# Fitting a minibinder to an AcrR family regulator

An arginine on one of the target's helices lay within reach of both binding helices of a 70-residue minibinder. Around it spread a mixed surface of hydrophobic and charged side chains. The target was an AcrR family transcriptional regulator from Saccharopolyspora.

Target sequence: MTEVDPLFPERGPRLPPGPRTEGAWDHHRRKLRIGAVRAVAANGYDGAKVADIVREAQVSRRTFYEHFADKQECFLDAYEAATSKLVDAISEAVRDQPYGQHRMLTGMDVYLRVVLDDPELARVLLVEIVRVGQEGMRRRRDAYRQWAEMLARNSADAEFTAAQWQSLLASVNERVLVAIEDEALGDLPELRRQILDLLDAVLNARRASSPHPTA

Starting binder: MEEKTAEEVYKELEEKLEDPYNKRILKALYSYAKYLKKYDGLSDEEYDEALGNMLEFFVLMLEIEEEEEE

Modelled complex:
């Protein structure tokens, strides 16, 4: 059956971890990250307040300030944690597959399925991060670079540079972003297929036009 | 030299596109490329390449969309 989204644990009552399985500091920080994503997804970055975050996280305001100086620090930390978990999920999905085109298509598909399955997270990753301003735009650029480098390492033929991957990801993500902003999530399955067709076509065209020298 | 710059290609696409959805995407790509130039310190050549690649992928998506509207 459907598993809980690995980027965001299932919401609702669960047995808290014992003190020895997860420290209270780490437990509260994780709850604050999830709370920040939910609060920002619901209210927008500008509209979300620390009070919204601690309510979603089910922790005290005092606990918030033990971890973070302000809303921005909390949200940017949550953004980085979510981005890192996405990269980990992609890495896990492709680990046992042949290098090259198949890994690239699988990796893109994992990303697009996260968008389909978790619109709150998708809104945070693509829309609300830029509302943080300069620092948010820098973090999104850094996330694109990180993903582009991972894709480049998984290309058996090295047909794309990391810069070219970054340009491709920008083109893909702007289409997904507009679909989310227009609340046209029903179009995302078709968009997913179109994006995978684009990636397949680009990879095949570059292989056909780029003979590889051998020493 | 007779090759168009990525900026010139952008202008032609913007003038020719009728679909507001695709116009929004095109403008967002242009804004992101300009952001990269400013804050990553791209040379004119690096900027032209980055924007050019984004526009190339944009056009390919338009072609895919058109083929699927048959």
């Amino acid at each position: 059956m459907t598993e809980v989204d690995p980027l965001f644990p299932e919401r609702g009552p669960r047995l808290p971890p014992g003190p020895r399985t997860e420290g209270a500091w780490d437990h509260h920080r994780r709850k604050l990250r999830i709370g920040a994503v939910r609060a920002v997804a619901a209210n927008g970055y500008d509209g979300a307040k620390v009070a919204d975050i601690v309510r979603e996280a089910q922790v005290s305001r005092r606990t918030f300030y033990e971890h973070f100086a302000d809303k921005q620090e909390c949200f940017l930390d949550a953004y980085e944690a979510a981005t890192s978990k996405l990269v980990d999920a992609i890495s896990e999905a492709v680990r046992d597959q042949p290098y090259g085109q198949h890994r690239m298509l699988t990796g893109m598909d994992v990303y697009l399925r996260v968008v389909l399955d978790d619109p709150e997270l998708a809104r945070v990753l693509l829309v609300e991060i830029v509302r943080v301003g300069q620092e948010g735009m820098r973090r999104r650029r850094d996330a694109y670079r990180q993903w582009a480098e991972m894709l480049a390492r998984n290309s058996a033929d090295a047909e794309f540079t990391a810069a070219q991957w970054q340009s491709l990801l920008a083109s893909v993500n702007e289409r997904v972003l507009v679909a989310i902003e227009d609340e046209a999530l029903g179009d995302l399955p078709e968009l997913r297929r179109q994006i995978l067709d684009l990636l397949d076509a680009v990879l095949n065209a570059r292989r056909a036009s780029s003979p590889h020298p051998t020493a | 030299m007779e090759e168009k710059t990525a900026e010139e290609v952008y202008k032609e696409l913007e003038e020719k596109l009728e679909d507001p959805y695709n116009k929004r995407i095109l403008k967002a790509l242009y804004s992101y490329a300009k952001y990269l130039k400013k804050y990553d310190g791209l040379s004119d050549e690096e900027y032209d390449e980055a924007l050019g690649n984004m526009l190339e992928f944009f056009v390919l998506m338009l072609e895919i969309e058109e083929e699927e509207e048959e």

Every structure and outcome here was predicted by computation, and none was tested experimentally. Each step altered the incumbent, the best design so far. Residues numbered up to 70 belong to the binder, and those above 130, including that arginine, R175, belong to the target.

## 1. N53→R

N53, on binder helix 3, only grazed the target's Q164 and S167. With arginine there, the design ranked worse and was dropped. R53 rested on S167 but came near the target's R206, which lost its salt bridge to binder E56. Repulsion between the arginines was a plausible cause.

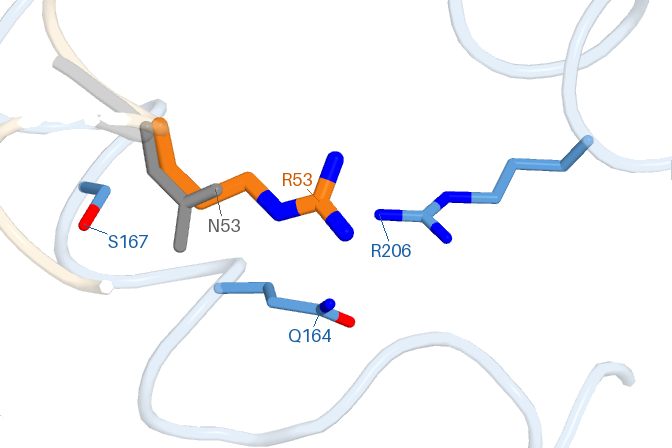
N53→R near Q164, S167 and R206, with the old side chain gray, the new one orange and target residues blue. Each close-up shows one of several predicted models, with close polar atoms joined by dashes; the text follows the consensus of the predictions, so the two can differ.

## 2. Y39→G and M54→L

Y39, on helix 2, lay against Q134 and hydrogen-bonded to it. M54, on helix 3, touched S167 and A170 and made a backbone hydrogen bond to S171. Predicted affinity rose, and this variant became the incumbent.

G39 merely brushed R141, L54 rested on S167, and binder A50 and E56 lost polar contacts. These losses did not explain the gain, and neither replacement was tested alone.

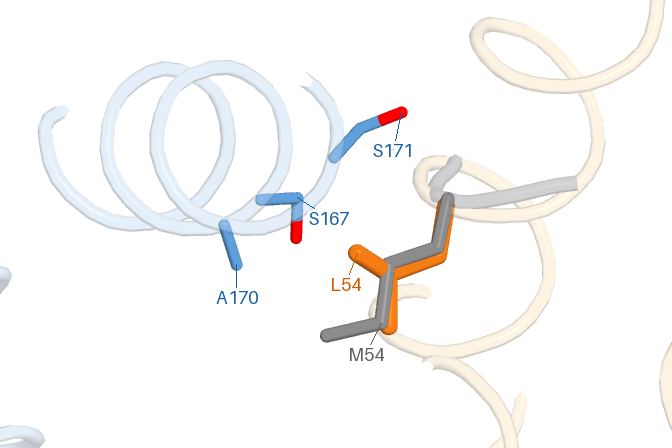
M54→L beside target S167, A170 and S171.

## 3. K34→E and Y35→Q

On helix 2, K34 had no lasting target contact, while Y35 leaned on M137 and hydrogen-bonded to the backbone of R138. The pair ranked better and was carried forward. E34 stayed clear of the target, and Q35 kept the M137 contact. A less positive binder may have suited the arginine-rich surface nearby, though either replacement could have been responsible.

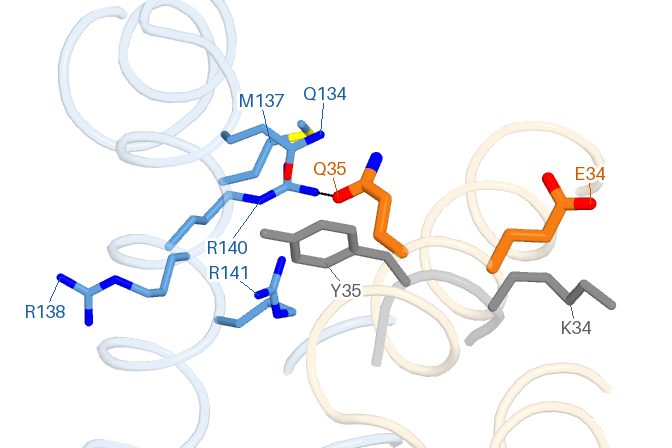
Y35→Q and K34→E with target M137, R138, R140 and R141.

## 4. L36→D

L36, on helix 2, was nestled against the target's R141. Aspartate made predicted affinity far lower, so leucine stayed. No reliable binding pose emerged. Although an acid can pair with arginine, this position probably needed a nonpolar side chain against the arginine's hydrocarbon stem.

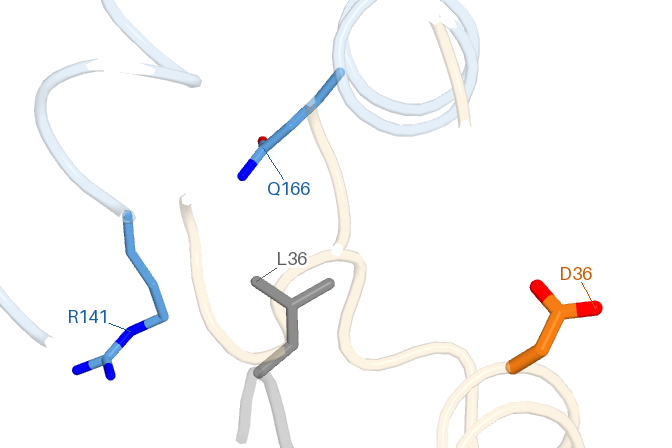
L36→D laid onto the incumbent's pose, with target R141 and Q166.

## 5. E68→D

E68, near the binder's C-terminus, formed a salt bridge with R193 and a hydrogen bond with Q194, close to the acidic E190 and D197. The ranking hardly moved, and the incumbent stood. D68 kept the same partners and like-charged neighbors, suggesting that side-chain length mattered little here.

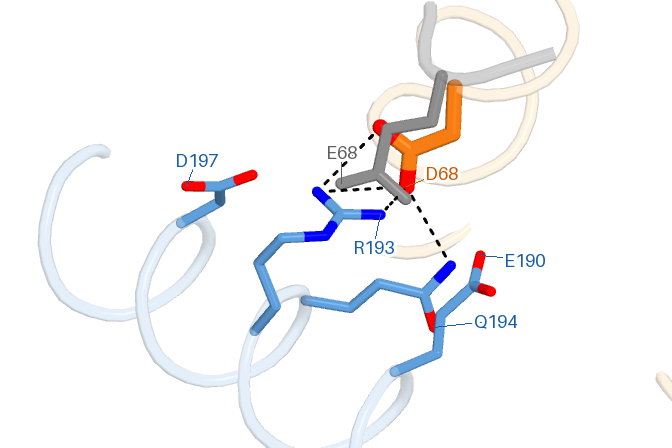
E68→D among target E190, R193, Q194 and D197.

## 6. L54→R

L54 sat against the target's S167 and S171 in the incumbent. The arginine variant ranked far worse and was discarded. Its placement on the target was uncertain. Methionine and leucine had both fitted here, so burying a long, charged side chain against these small residues was the likely problem.

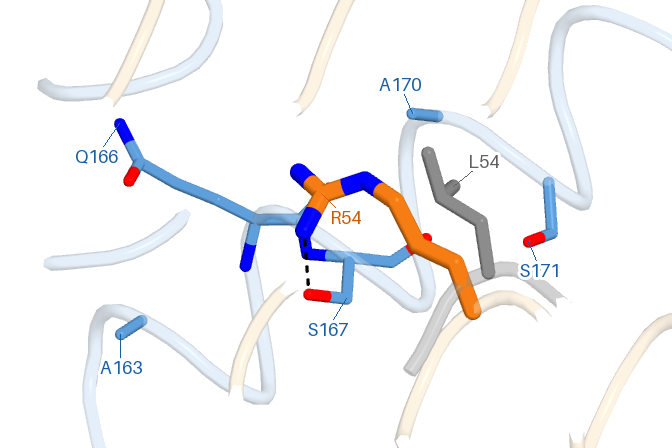
L54→R facing target S167, A170 and S171.

## 7. F57→W

F57, on helix 3, occupied a largely hydrophobic patch formed by F160, S167, L168, S171 and V202. Predicted affinity fell sharply with tryptophan, and phenylalanine was retained.

W57 reached L198 and hydrogen-bonded to the backbone of Q164, but binder L36 lost touch with R141, and I64 with D197. The larger ring may have gained local contacts at the expense of the wider fit.

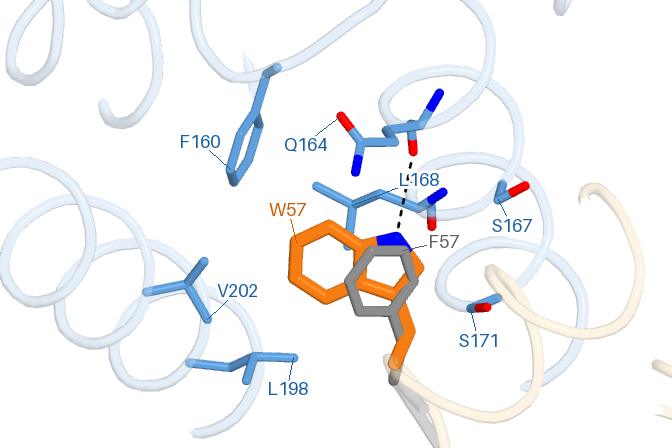
W57 replacing F57 among target F160, Q164, L168, L198 and V202.

## 8. R24→M and L29→I

Both positions were on helix 2. R24 lay along V178 and formed salt bridges with E181 and D182, while L29 pressed on S171 and E174. The variant ranked far worse and was set aside, with no dependable pose. Methionine could not form those salt bridges, and isoleucine's branching near the backbone might have fitted poorly. Their effects could not be separated.

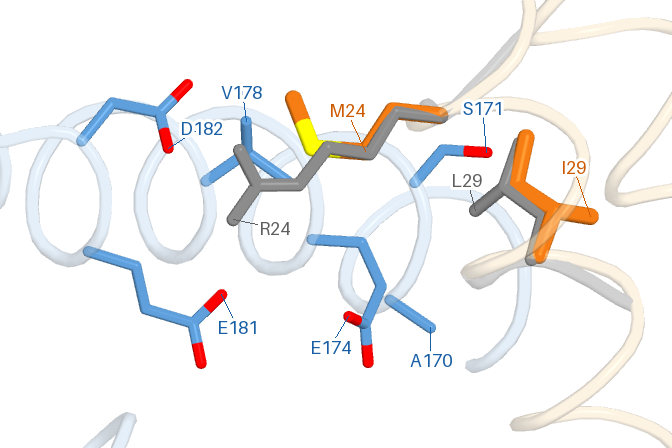
R24→M and L29→I laid onto the incumbent's pose, with target S171, E174, V178, E181 and D182.

## 9. A28→D and L29→I

A28 and L29 both touched the target's E174, and L29 also reached S171. Predicted affinity was much lower, leaving the incumbent in place. The binder shifted, I29 lost S171, and D28 sat close to the acidic E174 and E181. Charge repulsion probably contributed, but isoleucine, present in the previous step too, could have shared the blame.

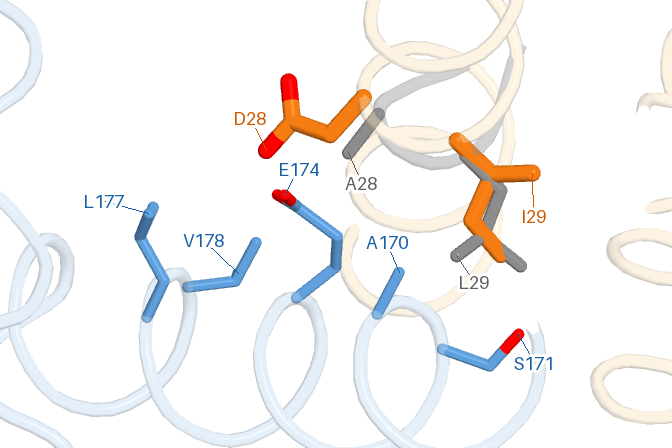
L29→I and A28→D near target S171, E174 and V178.

## 10. I25→F and M61→Y

I25, on helix 2, touched R175 and V178. M61, on helix 3, lay against R175, Q194 and L198. Together the aromatic replacements ranked far worse and were not kept.

F25 traded V178 for E174, while Y61 hydrogen-bonded to R175 but left Q194 and L198. Binder F57 also lost F160. One or both rings were probably too bulky for the space around R175.

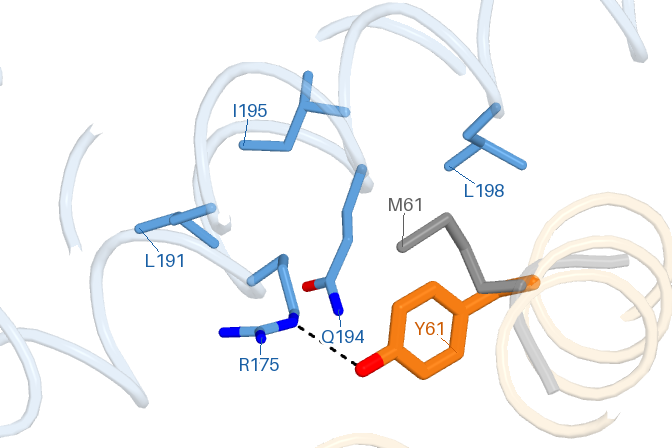
M61→Y beside target R175, Q194, I195 and L198.

## 11. R24→V and F58→A

R24 held its salt bridges to E181 and D182, whereas F58, on helix 3, only skimmed R175. A large drop in predicted affinity ruled this pair out, and no trustworthy pose was found. As in step 8, the loss of R24's charge was a suspect, although removing F58 might also have loosened the binder's own core.

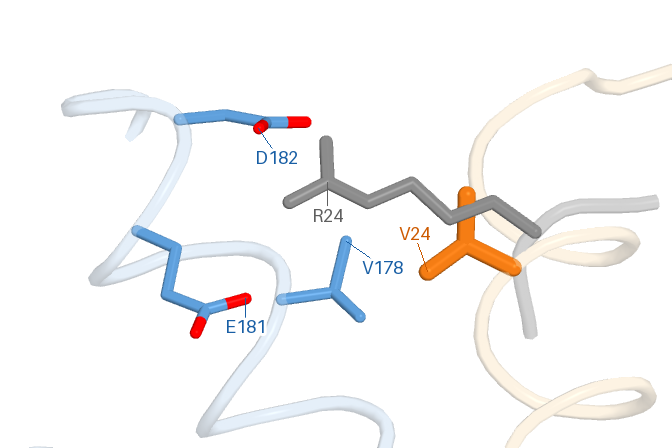
R24→V laid onto the incumbent's pose, with target V178, E181 and D182.

## 12. A28→G

The methyl group of A28 rested against the target's E174. Without it, the design ranked better and became the incumbent. G28 scarcely met E174, while binder N22 regained a hydrogen bond to R175 and M61 reached I195. Glycine usually destabilizes a helix, but here it may have let helix 2 settle closer, consistent with the poor showing of the variant carrying the larger aspartate.

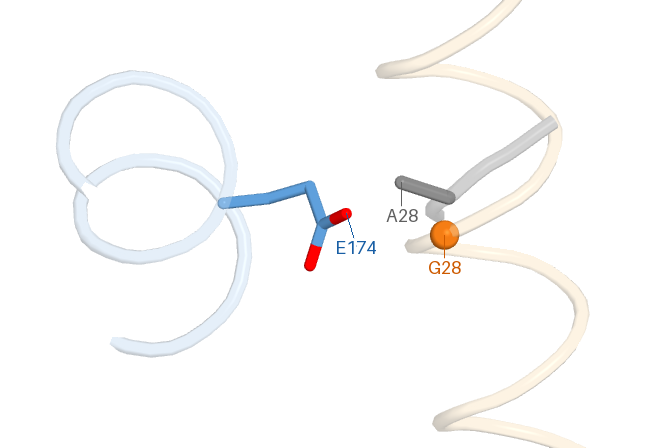
A28→G opposite target E174.

## 13. L29→A and F57→V

L29 touched S171 and E174, and F57 spanned F160, S167, L168 and V202. Shrinking both gave far lower predicted affinity, and the incumbent remained. The pose moved, with A29 hardly reaching E174 and V57 keeping only S167 and L168. Lost packing at either position or both probably outweighed the restored salt bridge between binder E56 and target R206.

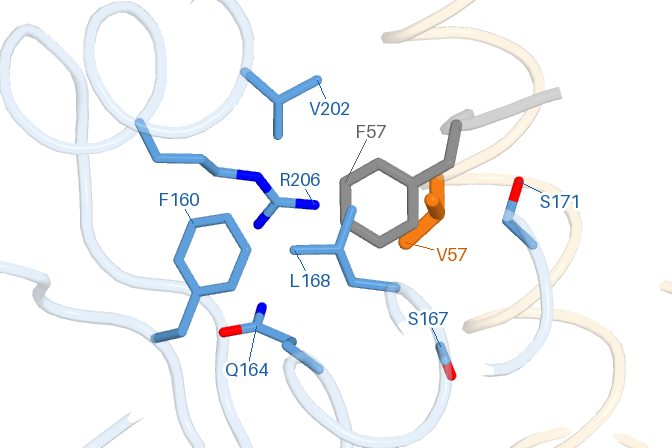
F57→V among target F160, S167, L168 and V202.

## 14. D40→N

D40 formed salt bridges with the target's R141 and R145. Its neutral counterpart ranked worse and was rejected. N40 still touched and hydrogen-bonded to R141, but both salt bridges were gone, as was the bond from binder N22 to R175. Because the two side chains are similar in shape, the result pointed to the value of the negative charge.

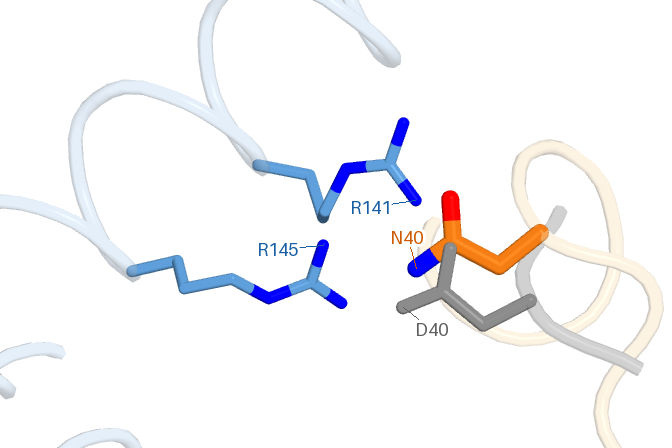
D40→N with target R141 and R145.

## 15. N22→W and L29→M

N22, on helix 2, hydrogen-bonded to R175, and L29 lay against S171 and E174. Predicted affinity was essentially unchanged, so the incumbent was kept.

M29 preserved leucine's contacts, W22 leaned on R175, and binder Y21 gained a hydrogen bond to that arginine. Meanwhile E65 lost its salt bridge to R175, and M61 left Q194 and I195. Gains and losses may have cancelled.

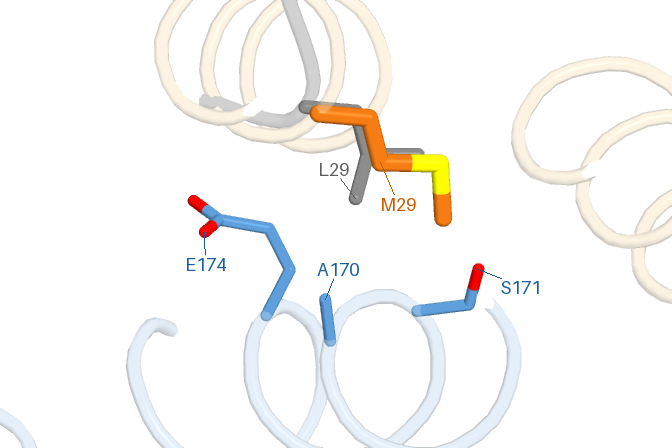
L29→M beside target A170, S171 and E174.

## 16. N22→Y and M61→Q

N22 bonded to R175, while M61 fitted among R175, Q194, I195 and L198. This combination ranked worse and was not adopted.

Y22 made no persistent target contact. Q61 hydrogen-bonded to R175 and kept L198 but lost Q194 and I195, and binder I64 and E68 also lost contacts. As with Y61, a hydrogen bond may have been a poor exchange for methionine's packing, although neither was tested alone.

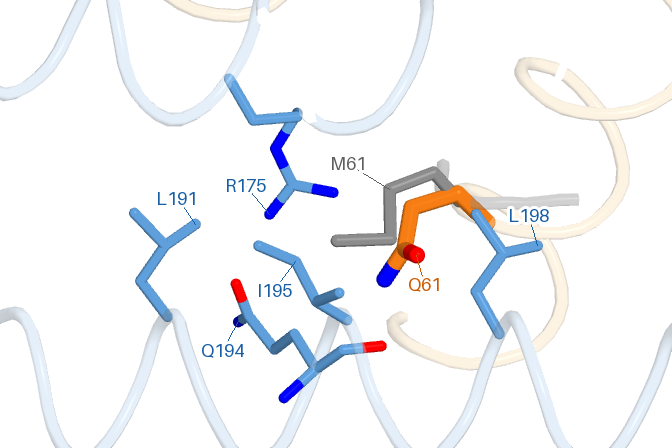
M61→Q among target R175, Q194, I195 and L198.

## What this target wanted

The best design came from step 12 and carried A28→G, K34→E, Y35→Q, Y39→G and M54→L. It ranked far better than the start, with a confidently predicted interface in which Q35 also hydrogen-bonded to the target's R140.

Final binder: MEEKTAEEVYKELEEKLEDPYNKRILKGLYSYAEQLKKGDGLSDEEYDEALGNLLEFFVLMLEIEEEEEE

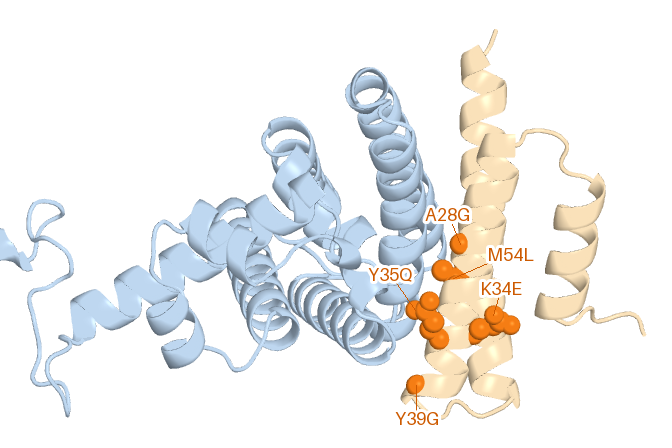
The final complex, with the target pale blue, the binder pale orange and side chains that differ from the start as orange spheres.

On binder helix 3, the predictions favored phenylalanine at 57 against the target's F160, L168 and V202, with leucine at 54 and flexible, nonpolar methionine at 61. L60 and I64 extended this packing across target L198, and E65 paired with R175, though none of these three binder positions was varied. Either acid served at 68.

On helix 2, they favored glycine at 28 opposite the target's E174, leucine at 36 against R141, and an acid at 40 for R141 and R145. Paired replacements gave more tentative support for arginine at 24 facing E181 and D182, isoleucine at 25, and leucine or methionine at 29.

The predictions disfavored arginine at 53 or 54, aspartate at 36 and tryptophan at 57. Less certainly, they argued against an acid at 28, isoleucine at 29, valine at 57, and new rings at 25 or 61. Close nonpolar fit and complementary charge appeared to count for more than added bulk or an extra hydrogen bond.